# Side-chain swaps in a nanobody directed at a Spirochaetota glutaredoxin family protein

A phenylalanine projects from a β-strand of the target, a glutaredoxin family protein from a Spirochaetota bacterium, and meets a tyrosine and a leucine of the starting nanobody. Both belong to CDR3, the nanobody's third binding loop, which pairs with this strand through backbone hydrogen bonds. All structures here are modeled, and the effects on binding are estimates that no experiment has tested.

Target sequence: MIENITFTYRDGSHDAGNVTVYALSTCGHCKRALNFLDSNSVKYRFVYVDLLPSEEKNKLKDYLVQKSNMYVAFPFLVIDDNTFFTGFIEEEWRRMLKLEK

Starting nanobody: QVQLQESGGGLEQAGDSLRLSCAASGLISDDTRDGWFRQAPGKEREFVAYIRLSDGSTYYTNSVKGRFTISRDNAKNTVYLQMNSLKPEDTAVYYCARLVIIRYRGGGLAQRYWGQGTQVTVSS

Here is the predicted structure of the unmutated complex.
């Protein structure tokens, strides 16, 4: 459980479920992913993992690996705790978020 | 699309055995894992066991090691959980689950699918 993490919430008219993005504040691909979500009016939340205290960062990484069984790299997309995607590939994010081409 | 249907739950006495079945069909990948989770009243759903479809390797949570065995009949597309030496602490709704993992250059997808659940009750 990641109950102690403070997320930044971005409102939007496109509701694709509980959309969470784990990002790094210095990562270009992460900036591109967040801009993509904003440009498509997706409702989501995010956190900059590199800005968390070390203990909480480590707990979060372990949690994400446990849930997804994947190596955690950023940006890391989670939808409804059932869909996990590492990296930003626009076509794949569109499909998972049910966005029009 | 993935379809998962559990069966075999019921009421048992401590020390008894029970076998759960899950008919599992639909989407698979090179790295797909079928398995079981359980949810006791008032608790979060927890991992029990999985079997990797590609090579049959298995993994168990510590509390069930030595008592539970996961297996798969590939011809019937069915995953089994043999539960021996049942304890009251094993009382829960047991969910069949499939985790489909697809790796891309530069990324990866993991998608989890759930069955409806089957109740297992172990009385002392």
């Amino acid at each position: 459980m990641i109950e102690n993490i403070t997320f930044t919430y971005r409102d939007g008219s496109h509701d694709a479920g509980n959309v969470t993005v784990y990002a790094l504040s210095t990562c270009g691909h992460c900036k591109r992913a967040l801009n993509f979500l904003d440009s498509n009016s997706v409702k989501y939340r995010f956190v900059y993992v590199d800005l968390l205290p070390s203990e909480e960062k480590n707990k979060l990484k372990d949690y994400l690996v446990q849930k997804s069984n994947m190596y955690v790299a950023f940006p890391f997309l989670v939808i409804d705790d059932n869909t996990f995607f590492t990296g930003f590939i626009e076509e794949e994010w569109r499909r998972m978020l049910k966005l029009e081409k | 699309q993935v379809q998962l249907q559990e069966s075999g739950g019921g009421l048992e006495q401590a020390g008894d055995s029970l076998r759960l079945s899950c008919a599992a069909s639909g989407l698979i990948s090179d790295d797909t894992r079928d398995g079981w989770f359980r949810q006791a009243p008032g608790k979060e759903r927890e991992f029990v066991a999985y079997i990797r479809l590609s090579d049959g390797s298995t993994y168990y949570t510590n509390s069930v090691k030595g008592r539970f065995t996961i297996s798969r009949d590939n011809a019937k597309n069915t995953v089994y959980l043999q539960m021996n030496s049942l304890k009251p602490e094993d009382t829960a709704v047991y969910y069949c689950a499939r985790l489909v993992i697809i790796r891309y250059r530069g990324g990866g997808l993991a998608q989890r699918y759930w069955g409806q659940g089957t109740q297992v009750t172990v009385s002392s």

Numbering is sequential along each chain and follows no antibody scheme. Each design is made from and compared with the baseline, the best design so far, which is initially the starting nanobody. Swaps are always in the binder, and in CDR3 unless stated otherwise.

1. Leu109His replaces a leucine that rests against target Phe85. The swap is predicted to be neutral, and the baseline stands. Histidine keeps that contact and reaches target Met96, while binder Gly108 adds a hydrogen bond to target Thr86. Binder Tyr104, however, loses its hold on target Glu92, so gains and losses may cancel.

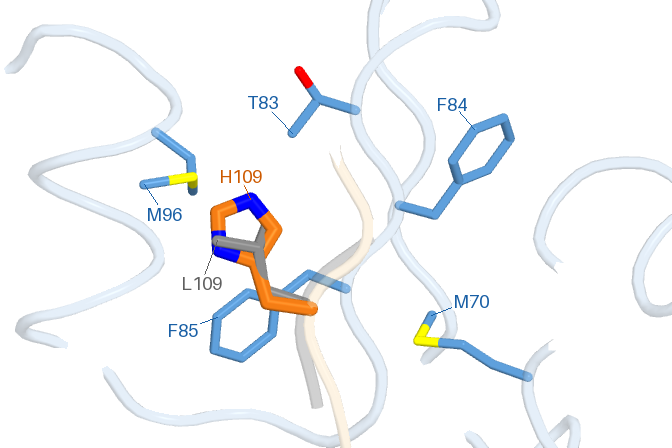
Leu109His beside target Phe85 and Met96, with the old side chain gray, the new one orange and target residues blue. Throughout, dashed lines are the polar contacts of just the one model drawn; some don't hold up in repeat predictions, and the text doesn't count them.

2. Leu109Ser/Gln111Glu alters the same leucine and a glutamine that lies against target Thr83, hydrogen bonding to it and to the backbone of target Asn82. The design is a far poorer predicted binder, with no reliable placement on the target. Serine offers little nonpolar surface and glutamate cannot donate a hydrogen bond, so either could be responsible.

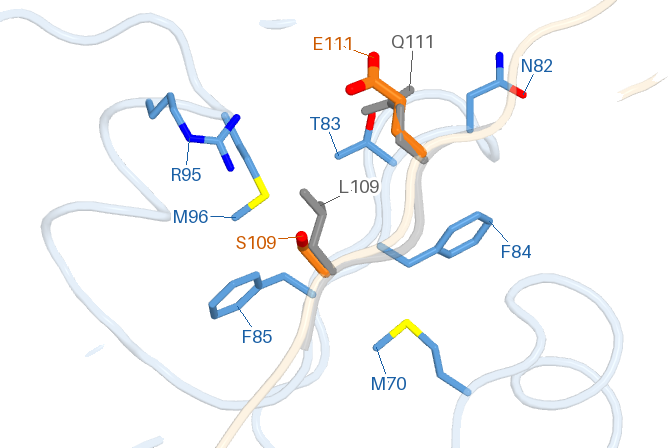
Leu109Ser/Gln111Glu near target Asn82, Thr83 and Phe85.

3. Gly108Trp adds a side chain to a glycine whose backbone pairs with that of target Thr86. This is predicted to impair binding severely. The model finds no convincing pose, perhaps because the indole cannot fit while the two backbones stay paired.

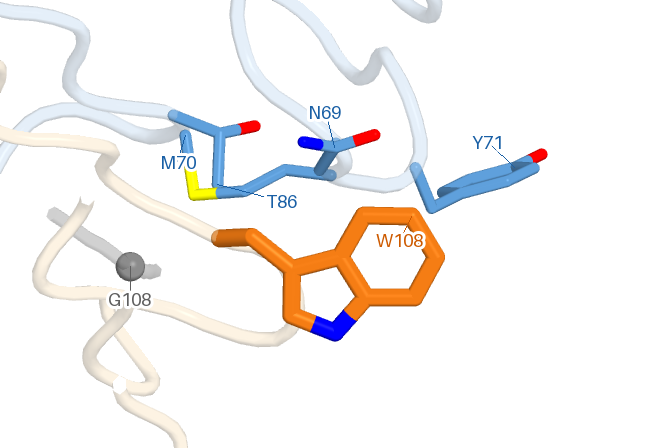
Gly108Trp laid onto the baseline pose, near target Met70, Tyr71 and Thr86.

4. Tyr104Asn exchanges a tyrosine that contacts target Phe85, Ile89 and Glu92 and hydrogen bonds to that glutamate. By the score, the result is far inferior. No dependable complex emerges, and asparagine is probably too short and polar to cover this largely hydrophobic patch.

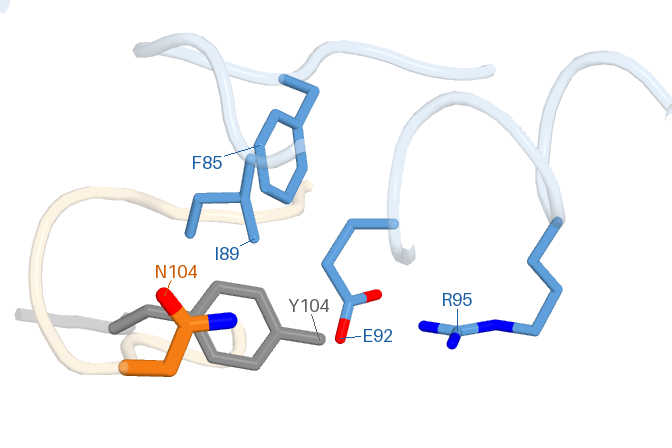
Tyr104Asn with target Phe85, Ile89 and Glu92.

5. Leu109Met/Gln111Arg changes the leucine on target Phe85 and the glutamine bonded to target Asn82 and Thr83. The pair is predicted to be strongly deleterious, and the binding geometry becomes uncertain. Methionine resembles leucine, which casts suspicion on the long, charged arginine, although neither swap is isolated.

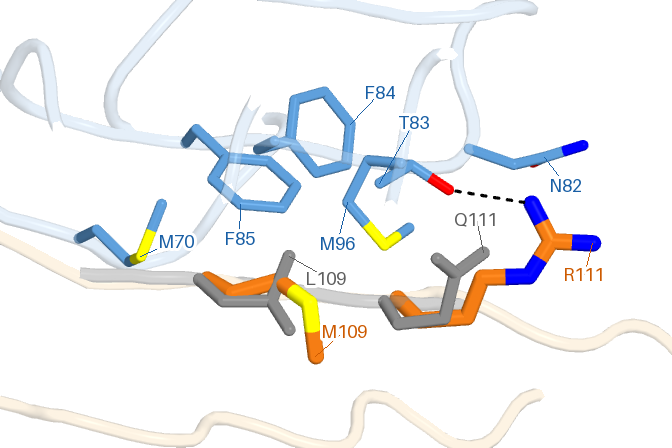
Leu109Met/Gln111Arg alongside target Asn82, Thr83 and Phe85.

6. Tyr104His puts a different ring where tyrosine meets target Phe85, Ile89 and Glu92. The design is a poorer predicted binder. Histidine retains only Phe85, and binder Ile101 leaves target Met70, although binder Arg33 gains a hydrogen bond to target Asn69. Together with the asparagine result, this suggests that tyrosine's full reach matters.

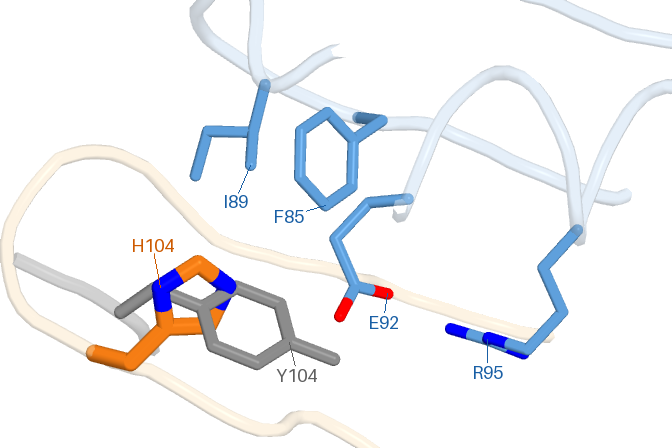
Tyr104His facing target Phe85, Ile89 and Glu92.

7. Gly108Asp introduces an acid at the glycine paired with target Thr86. The predicted effect is neutral, so glycine stays. The pairing survives with an added hydrogen bond to Thr86, binder Tyr104 bonds to target Arg95, and binder Leu109 reaches target Met96. Against this, binder Arg33 and Ile101 lose their packing on target Asn69 and Met70, respectively. There appears to be room for a small side chain here.

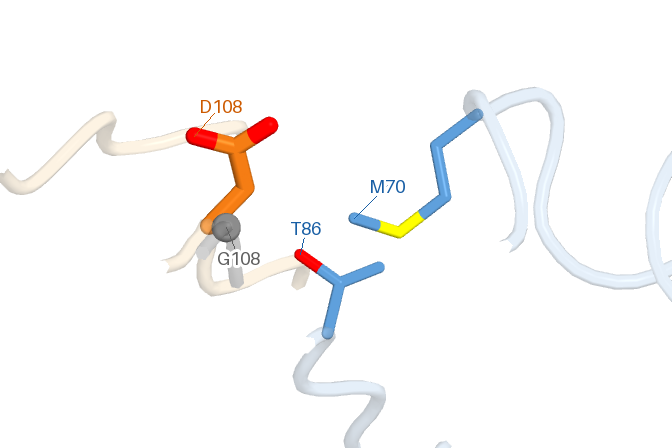
Gly108Asp next to target Met70 and Thr86.

8. Gly107Leu/Gly108Ser replaces adjacent glycines, the first grazing target Thr86 and Gly87 and the second paired with Thr86. Binding is predicted to be greatly impaired, and no trustworthy pose results. Since position 108 tolerates aspartate, added bulk or lost flexibility at 107 is the likelier cause, though this remains an inference.

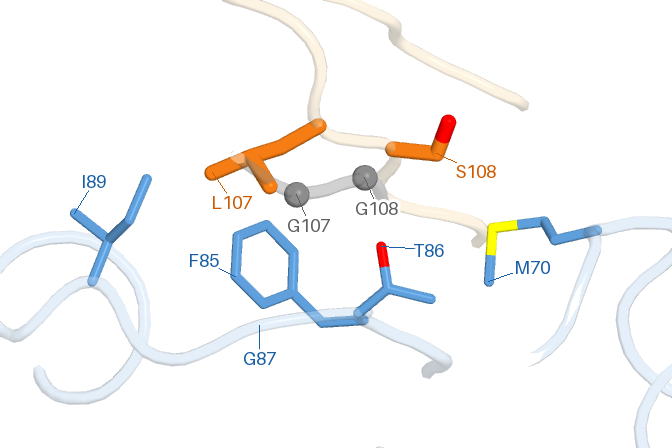
Gly107Leu/Gly108Ser around target Met70, Thr86 and Gly87.

9. Gln111Tyr sets an aromatic ring in place of the amide that bonds to target Asn82 and Thr83. This single swap is predicted to be highly deleterious. The nanobody cannot be placed with confidence, plausibly because a rigid phenol cannot reproduce glutamine's hydrogen-bond geometry.

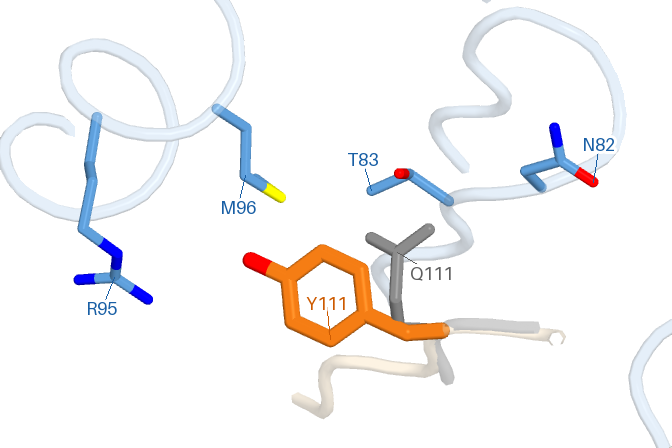
Gln111Tyr near target Asn82, Thr83, Arg95 and Met96.

10. Arg112Thr shortens an arginine that hydrogen bonds to the backbone of target Lys67 and pairs its own backbone with target Asn82. The design is far inferior by the score and lacks a reliable pose. Threonine presumably gives up the bond to Lys67 without reaching anything in return.

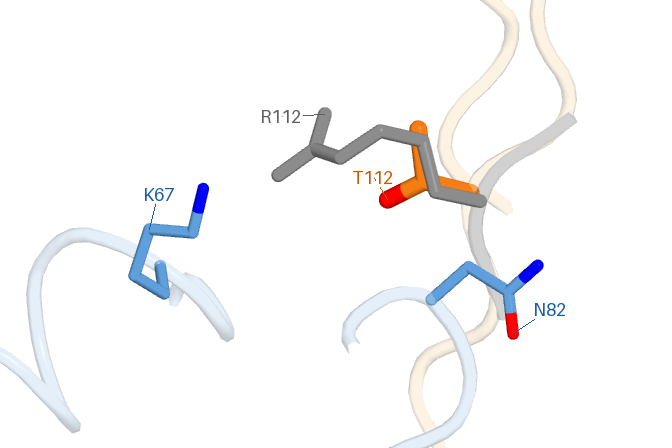
Arg112Thr with target Lys67 and Asn82.

11. Arg112Phe replaces the same arginine, bonded to target Lys67 and Asn82, with a nonpolar ring. The swap is predicted to improve binding, and this design becomes the baseline. The bond to Lys67 disappears, but backbone pairing with Asn82 persists and the ring settles against target Phe84. Aromatic packing seems to supply the compensation that threonine cannot.

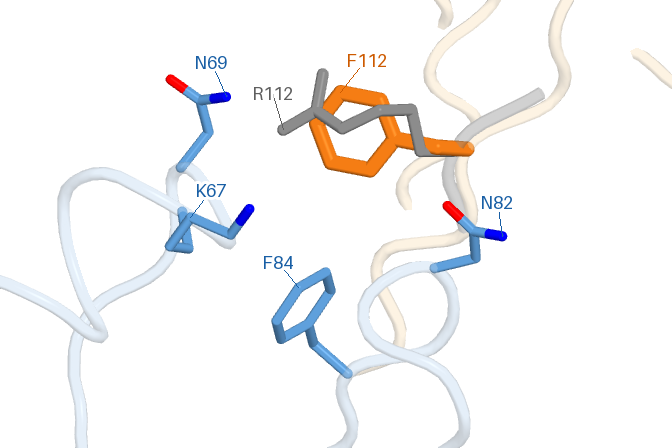
Arg112Phe among target Lys67, Asn82 and Phe84.

12. Gly108Thr places a β-branched residue at the glycine whose backbone bonds to target Thr86. The result is a far better predicted binder and is carried forward, with Phe112, as the baseline. Threonine preserves the pairing, adds a further hydrogen bond to Thr86 and packs against target Met70. Aspartate also gains such a bond without benefit, so the advantage more likely comes from the methionine contact and threonine's preference for extended strands.

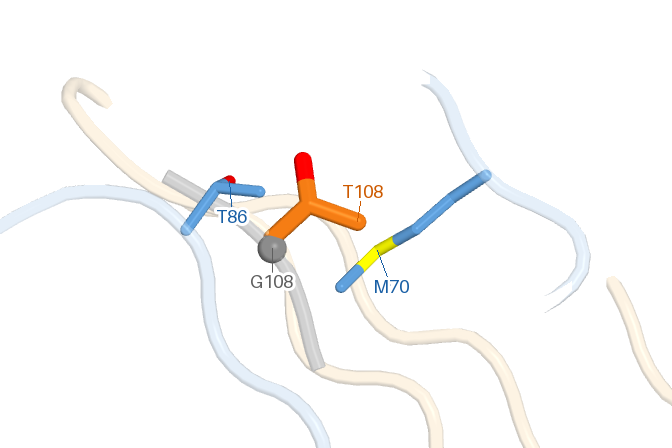
Gly108Thr beside target Met70 and Thr86.

13. Leu109Phe/Phe112Arg enlarges the leucine on target Phe85 and restores arginine where phenylalanine now touches target Asn82 and Phe84. The combination is predicted to be beneficial and becomes the baseline. Binder Phe109 spans target Thr83, Phe85 and Met96. Binder Arg112 keeps the Asn82 contacts and hydrogen bonds to target Asn69 and the backbones of target Lys67 and Ser68. Asn69 also gains packing from binder Phe47 and Tyr50, and its backbone bonds to binder Arg33. Broader hydrophobic cover and a richer polar network may both contribute, but the swaps cannot be credited separately.

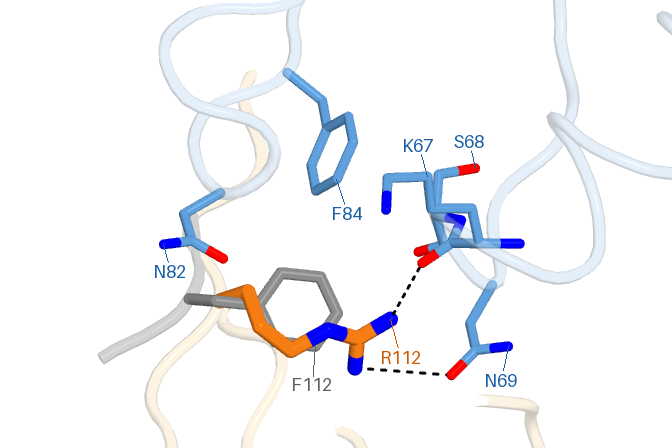
Phe112Arg with target Lys67, Ser68, Asn69 and Asn82.

14. Gln111Lys substitutes an amine for the amide bonded to target Thr83 and the backbone of target Asn82. By the score, the design is far inferior to the baseline. Lysine only brushes these residues, and in the binder framework Phe47 loses target Asn69 while Trp114 loses its hydrogen bond to Asn82. A neutral amide, able both to donate and to accept, appears particularly suited to this spot.

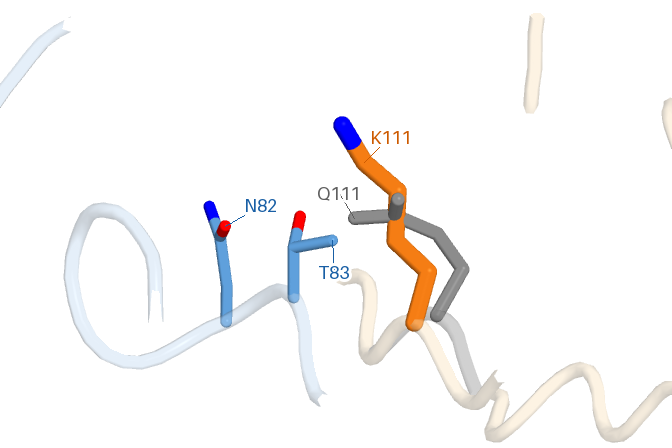
Gln111Lys next to target Asn82 and Thr83.

15. Tyr50Phe/Gly107Asp removes the hydroxyl from a CDR2 tyrosine lying against target Asn69 and replaces a glycine that now lightly touches target Phe85, Thr86 and Ile89. These swaps are predicted to impair binding greatly, leaving no credible pose. Aspartate may restrict the loop, as leucine might at the same position, or be repelled by target Glu92, but a role for the lost hydroxyl cannot be excluded.

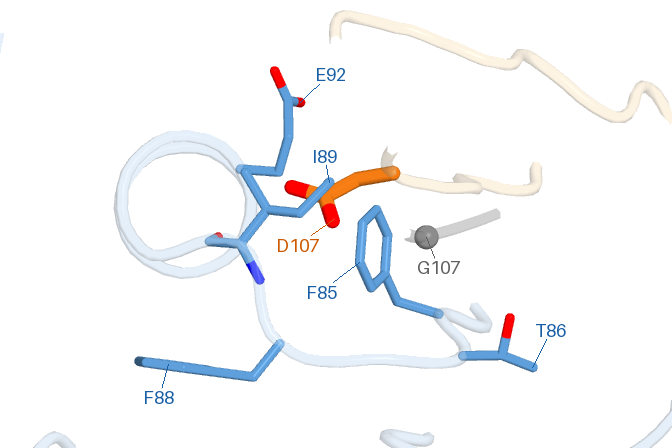
Gly107Asp laid onto the baseline pose, near target Phe85, Thr86, Ile89 and Glu92.

16. Arg33Ile, in CDR1, exchanges an arginine that hydrogen bonds to the backbone of target Asn69. The swap is predicted to be strongly deleterious and is not kept. Isoleucine touches Asn69 but cannot supply the bond. Binder Phe47, Phe109 and Arg112 also lose contacts with target Asn69, Thr83 and Ser68, respectively, suggesting that Arg33 helps to seat the wider interface.

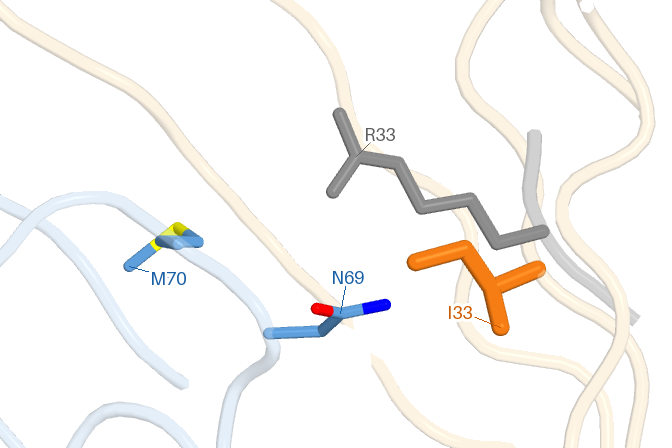
Arg33Ile beside target Asn69 and Met70.

The best design overall is design 13, which differs from the start only by Gly108Thr/Leu109Phe, since position 112 returns to arginine. It is a far better predicted binder than the starting nanobody, and its interface is modeled with confidence.

Final nanobody: QVQLQESGGGLEQAGDSLRLSCAASGLISDDTRDGWFRQAPGKEREFVAYIRLSDGSTYYTNSVKGRFTISRDNAKNTVYLQMNSLKPEDTAVYYCARLVIIRYRGGTFAQRYWGQGTQVTVSS

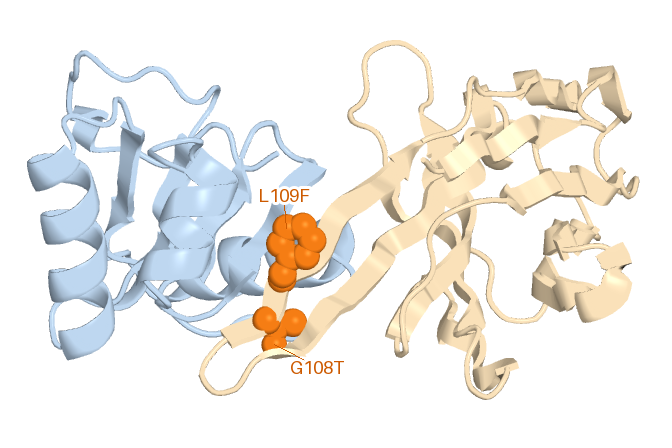
The whole final complex, with the target pale blue, the binder pale orange and side chains that differ from the start as orange spheres.

Against this target, the predictions favor a CDR3 whose backbone at positions 108, 110 and 112 pairs with target Thr86, Phe84 and Asn82. Along that stretch they prefer threonine at 108, small and branched, to meet target Met70, and glutamine at 111 to bond with target Asn82 and Thr83. Phenylalanine at 109 appears to suit target Phe85 and Met96, though its evidence comes from a paired swap. Binder position 112 seems to need a large side chain, either arginine reaching target Lys67 to Asn69 or phenylalanine lying on target Phe84.

On either side, the predictions favor keeping binder Tyr104 across target Phe85, Ile89 and Glu92, and binder Arg33 as a hydrogen-bond donor to target Asn69. They argue against tryptophan at 108, smaller residues at 104, threonine at 112, isoleucine at 33 and every replacement tried at 111. Binder Gly107 is also best retained, with the reservation that it is only ever changed alongside another residue.